The target is a DUF4274 domain-containing protein from Gemmata. Its binding site is a mostly helical surface near the N-terminus of the sequence used here, where tryptophans and aliphatic side chains lie among charged residues.

Target sequence: MDAARLHEWVATYNWDDGLAPVWAIAEWPRTEFATALLIYWRLGGPWLEGDAAPGNAHAVRLQAVVRERLLVGFYLRGASRYDPAAEMTRVQLHQFRKAGVPEVLLLACGPEAEPGAAPDTAG

Starting minibinder, 69 residues: SLLDEIEEVERELPLSDNQRELIEFMKEMLRELKRQAAGGPNPAEAARTARFMRSFREILEQIRARHAQ

The two are predicted to dock like this:
């Protein structure tokens, strides 16, 4: 299975089925950055961080691993695309920036990402 | 072997397309882990391999549990 198919698999996976496959994918060194960023946001993005609810403990542990690897550049930047803007409003984006969420977690990645062309989020 | 366990699940259970693709992914990862092991003993690689083997068995357990409902 190539990276593009793996990305699509993650995008369509029903996460109520369990996190075991997501762990394996998140730890796989050929998983692309866009796929890991999708995982981060599907685990709840910045809203999950620090959630102490007992039912979320597994998701919080997995997200912490994925977040660290995104920040240190573990994952390859390939042809897969993902834009976190689909997960939030513009007000929420502003709130995340104010709270200190790293930009690399908030910005679109992959081909046709437009960091300089995004007029309302350019800061 | 773990590959035998994976193939047993393929034979015994009516897998969805999503589950079949996950099986393909696990087989591909197993082939890569075997290639890495051919380079000789390495404790860090052994620990990484053990984590993947556990994850794969948990995935198989998840699939079996779905079908036991």
């Amino acid at each position: 299975m190539d990276a593009a198919r793996l990305h699509e698999w993650v995008a369509t996976y029903n996460w109520d089925d369990g996190l075991a496959p997501v762990w394996a994918i998140a730890e796989w060194p050929r998983t692309e950055f866009a796929t890991a960023l999708l995982i981060y946001w599907r685990l709840g993005g910045p809203w999950l961080e620090g959630d102490a609810a007992p039912g979320n403990a597994h998701a919080v542990r997995l997200q912490a691993v994925v977040r660290e690897r995104l920040l240190v550049g573990f994952y390859l930047r390939g042809a897969s695309r993902y834009d976190p803007a689909a997960e939030m409003t513009r007000v929420q984006l502003h709130q995340f920036r104010k709270a200190g969420v790293p930009e690399v977690l908030l910005l679109a990645c992959g081909p046709e990402a437009e960091p300089g062309a995004a007029p309302d989020t350019a800061g | 072997s773990l590959l035998d366990e994976i193939e047993e699940v393929e034979r015994e259970l009516p897998l969805s397309d999503n589950q079949r693709e996950l099986i393909e992914f696990m087989k591909e990862m197993l082939r890569e882990l075997k290639r890495q092991a051919a380079g000789g003993p390495n404790p860090a690689e052994a620990a990484r391999t053990a984590r993947f083997m556990r994850s794969f068995r948990e995935i198989l357990e998840q699939i079996r549990a779905r079908h036991a409902q």

All structures and binding outcomes described here come from computation, not experiment. Each variant is made from, and compared with, the best design so far, called the template.

Initially, binder helix 2 sets N18, E21 and L22 against target W9, while its F25, M29 and E32 meet target W28. Binder helix 3 runs from R51, paired with target E27, to R66, paired with target D17.

R66D is predicted to weaken binding. The binder loses its salt bridge to target D17, and no reliable pose emerges. Placing one carboxylate near another probably adds repulsion to that loss.

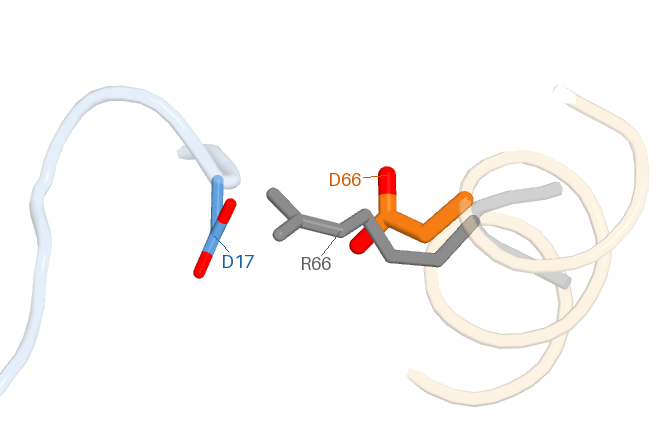
R66D beside target D17, with the old side chain in gray, the new one in orange and target residues in blue. Here and below, any dashes link polar atoms that lie close in one sampled model; a bond that most other predictions lack is treated as absent in the text.

With E28K+E58D+I59T, computed binding goes down. Binder K28 keeps the hydrogen bond to the target M1 backbone but loses the packing there, and the smaller, polar T59 retains target P21 while giving up A20. Reduced packing may be responsible, although binder S55 and F56 now reach target A24.

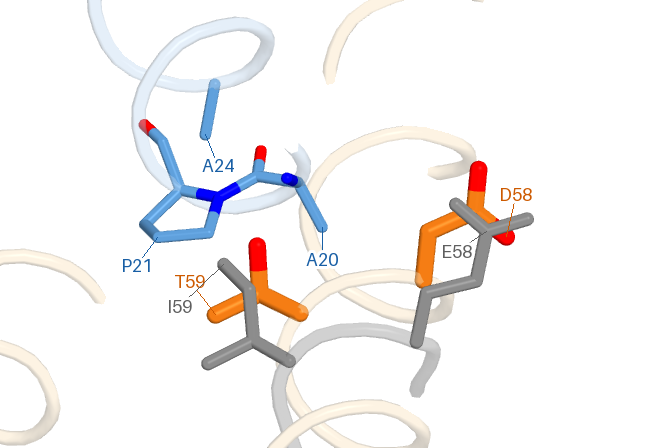
I59T and E58D with target A20, P21 and A24.

L22V+E28Q+E58K is expected to be a much weaker binder, with no dependable pose. Binder L22 lay against target W9 and P21, and valine may be too short to reach both, but the two charge changes could also contribute.

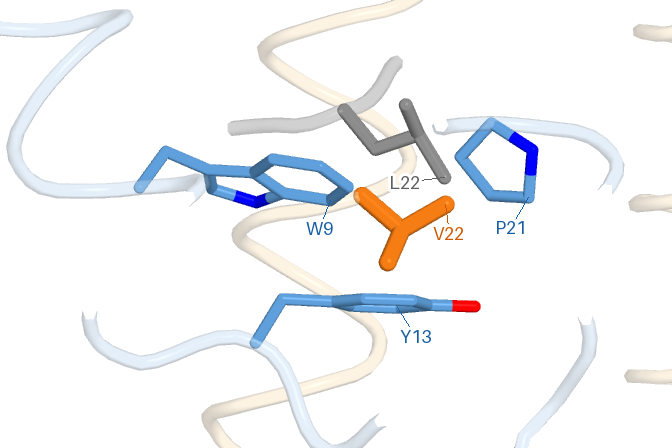
L22V with target W9, Y13 and P21.

Computed binding falls sharply for F25Q+F52R. In the template, binder F25 rests on target M1, L6, I25 and W28, and binder F52 on target E27 and W28. Replacing both rings with polar groups presumably leaves this largely nonpolar surface poorly covered, and the variant cannot be placed with confidence.

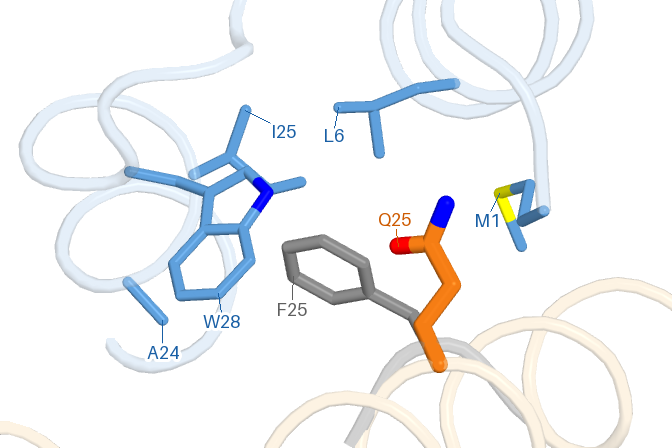
F25Q, overlaid on the template's pose, with target M1, L6, A24, I25 and W28.

E21A+E28D+E32Q is predicted to weaken binding greatly. It removes the charges that paired with target R5 and R30 and shortens the side chain bonded to the target M1 backbone. No credible complex results, suggesting that these polar contacts together help position helix 2.

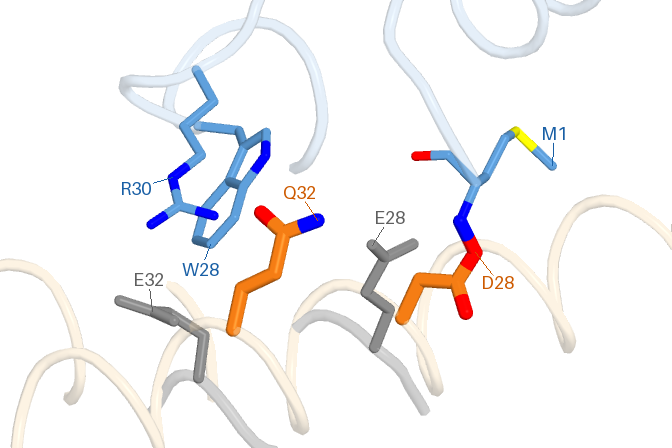
E32Q and E28D with target M1, W28 and R30.

For L22I+F25R+E32N, computed binding drops steeply and the pose is uncertain. A charged arginine replaces the ring against target L6 and I25, a likely mismatch. Altered branching near target W9 and the lost charge opposite target R30 may add to the cost.

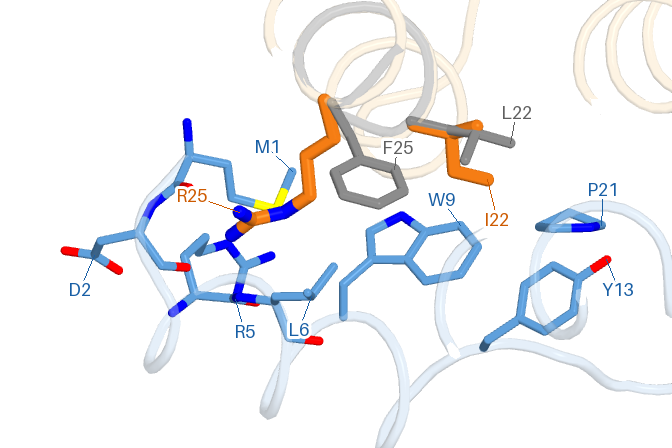
F25R and L22I, overlaid on the template's pose, with target residues including M1, L6, W9 and P21.

F25N+E28K yields a far weaker predicted binder, without a settled pose. Asparagine is small and polar, ill suited to the target patch that binder F25 covered. Since E28K appeared earlier in a variant that still docked, losing the ring is the likelier cause.

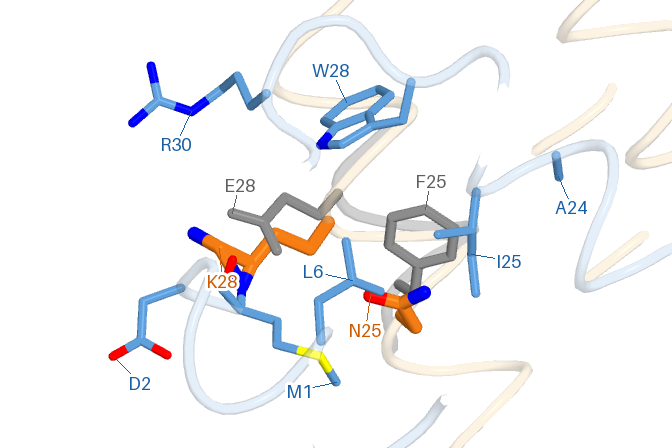
F25N and E28K with target residues including M1, L6, I25, W28 and R30.

E58D alone is predicted to strengthen binding, and this variant becomes the template. Both acids only graze target A20, so the local contacts do not explain the gain, although binder L33 now meets target W28. The same mutation was present in a losing combination, which shows how companions can mask a useful change.

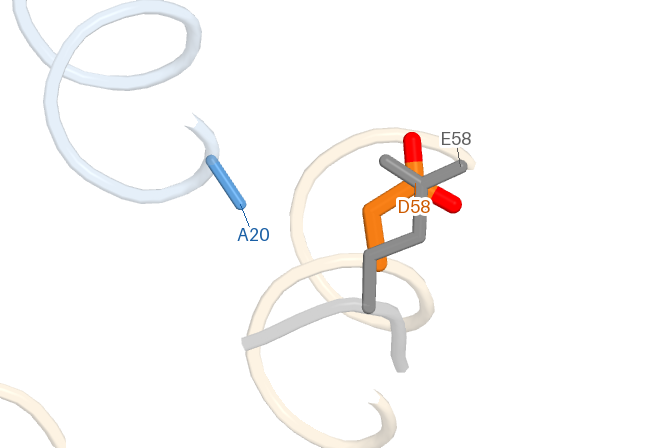
E58D beside target A20.

E24D+E32Y+R66A leaves computed binding about level and is not kept. Binder Y32 adds target P29 to its contact with target W28, binder A66 gives up the salt bridge to target D17, and binder position 24 remains without a steady partner. Either gains offset losses, or that bridge is dispensable and R66D suffered mainly from repulsion.

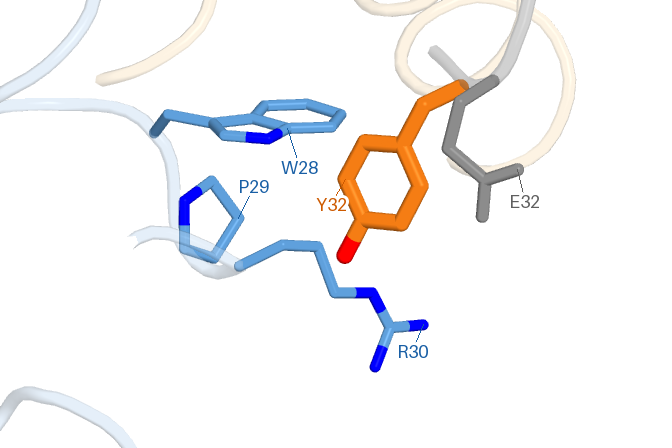
E32Y with target W28, P29 and R30.

Computed binding rises greatly with E32D+S55R, and both mutations enter the template. Binder S55 scarcely reached the target, whereas arginine lies along target W23 and A24 and forms a salt bridge with target E27. Binder D32 only brushes target W28 and R30. Arginine's reach and charge offer the more evident explanation, but neither mutation is tested alone.

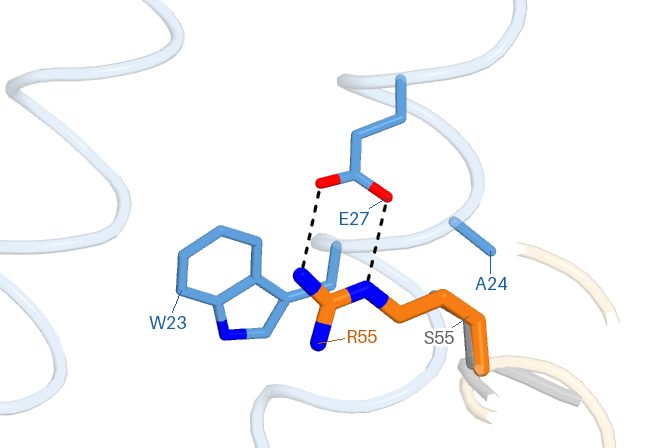
S55R with target W23, A24 and E27.

L22Y+F25Q+Q62S is expected to bind far more weakly, and no trustworthy pose is found. Tyrosine may crowd target W9 and P21, while glutamine removes the ring against target M1 and L6. Serine is probably too short to reproduce binder Q62's hydrogen bonds to target Y13 and the nearby target backbone.

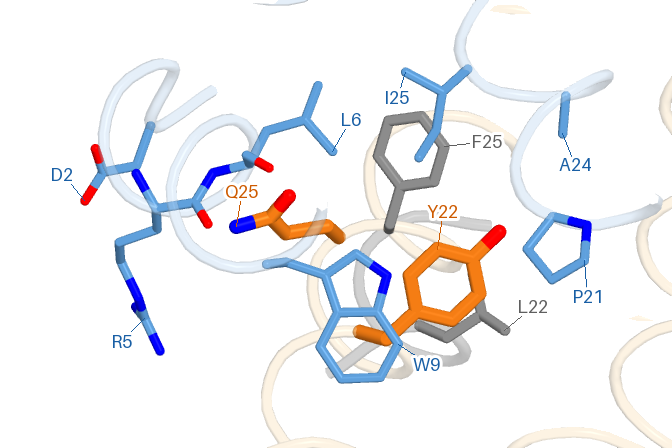
L22Y and F25Q with target residues including L6, W9, P21 and I25.

N18S+I59A lowers computed binding. Binder S18 keeps the backbone hydrogen bond to target W9 and exchanges packing for a further hydrogen bond. Binder A59 still touches target A20 and P21, so the contacts give no clear cause, though alanine presumably buries less surface than isoleucine.

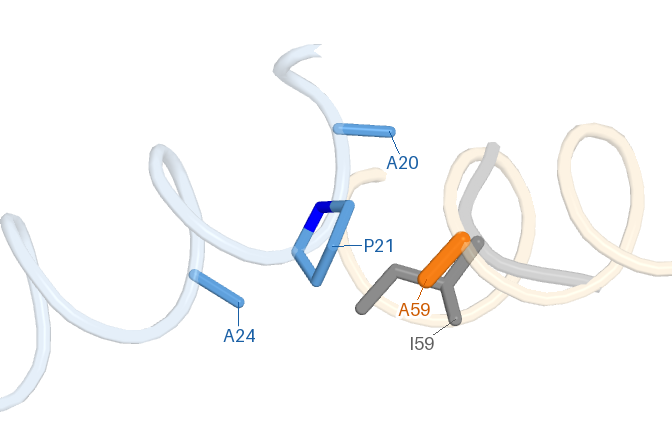
I59A with target A20, P21 and A24.

N18S+F52L+F56I is expected to be a stronger binder and is carried forward as the template. Binder L52 stays on target W28 but shifts from target E27 to A24, a plausible match for an aliphatic side chain. Binder S18 again bonds to target W9, while binder I56 makes no lasting contact. Nearby, binder M29 gains target A24 and I25, and binder E28 trades its hydrogen bond to target M1 for a salt bridge with target R30. The benefit may lie in this repacking, but cannot be assigned to one mutation.

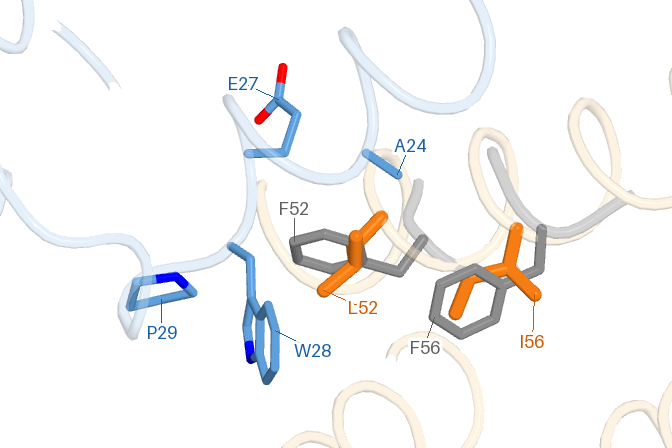
F52L and F56I with target A24, E27, W28 and P29.

E21M+L22I+E28F is predicted to weaken binding. Binder I22 keeps leucine's partners, and binder M21 and F28 lie against target R5 and R30 respectively, but the salt bridges to those arginines are gone. Nonpolar contact seems a poor substitute here, although binder F25 also shifts away from target W9.

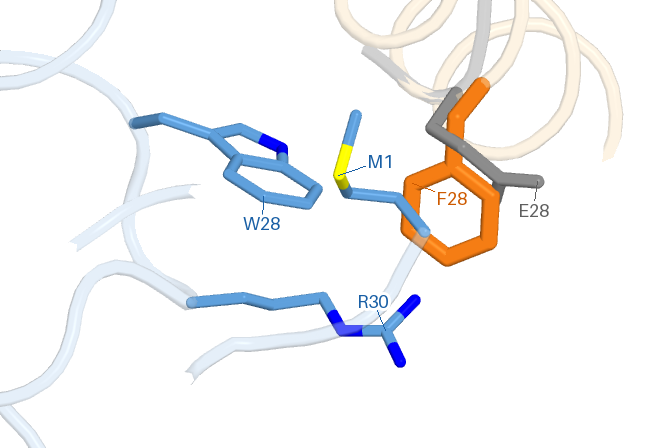
E28F with target M1, W28 and R30.

With E28D, computed binding is essentially unchanged, so the template stands. The shorter acid still packs against target M1 and W28 but no longer pairs with target R30, implying that this bridge alone adds little.

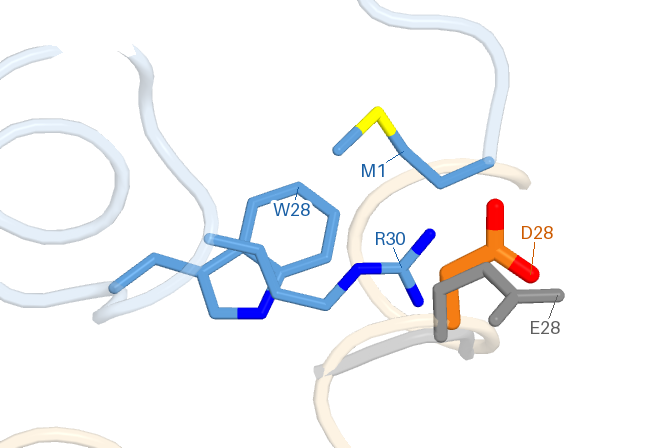
E28D with target M1, W28 and R30.

L22E+M29N sends computed binding far down and leaves no convincing pose. Binder L22 covered target W9 and P21, and binder M29 covered target A24, I25 and W28. Burying a carboxylate and an amide there would probably strip away their water with little compensation.

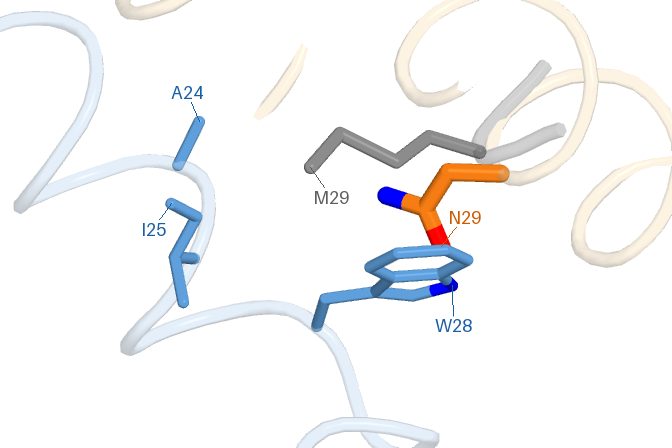
M29N, overlaid on the template's pose, with target A24, I25 and W28.

D58N makes no appreciable difference to predicted binding and is not adopted. The amide skims target A20 just as the acid did, suggesting that binder position 58 does not need a negative charge.

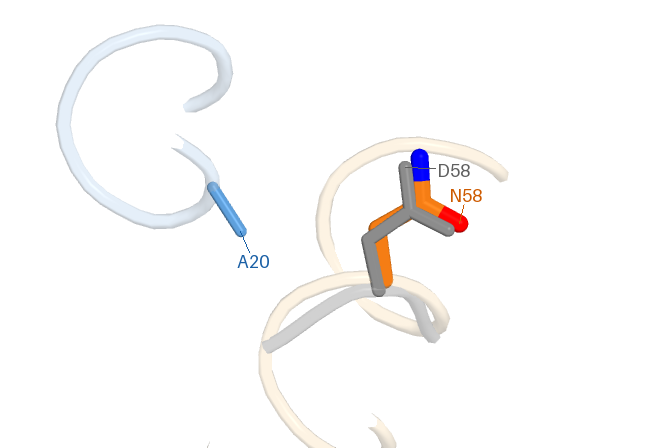
D58N beside target A20.

The best design overall carries N18S+E32D+F52L+S55R+F56I+E58D. It has a confidently modelled interface and is expected to bind much more strongly than the starting design.

Final sequence: SLLDEIEEVERELPLSDSQRELIEFMKEMLRDLKRQAAGGPNPAEAARTARLMRRIRDILEQIRARHAQ

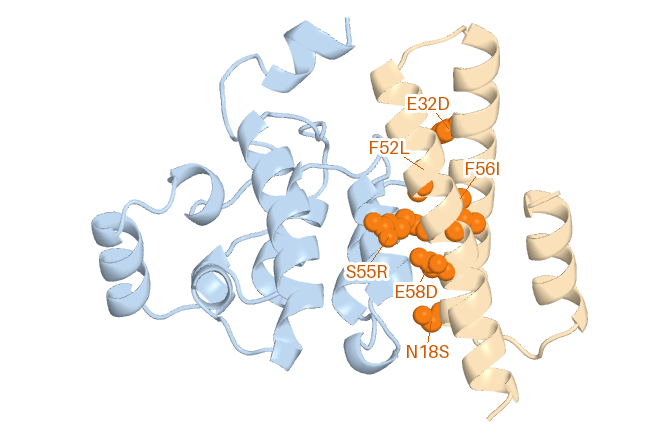
The final complex, with the target in pale blue, the binder in pale orange and side chains that differ from the start as orange spheres.

For this target, the predictions favor a nonpolar core on the binder: leucine at 22 against target W9 and P21, phenylalanine at 25 over target M1, L6 and W9, methionine at 29 and leucine at 52 against target A24 and W28, and isoleucine at 59 on target A20 and P21. Around that core, the favored design places a long, positive R55 along target W23 and A24 near E27, acids at 21 and 32 opposite target R5 and R30, and hydrogen-bonding S18 and Q62 at target W9 and Y13. Binder position 58 does better with aspartate than glutamate, and asparagine serves about equally.

The predictions argue against polar or charged replacements at binder positions 22, 25 and 29, smaller residues at 59, an acid at 66, and removing several of helix 2's interface acids together. Apart from the acid at 66, these warnings rest on combined mutations, so they are firmer as a pattern than at any single position.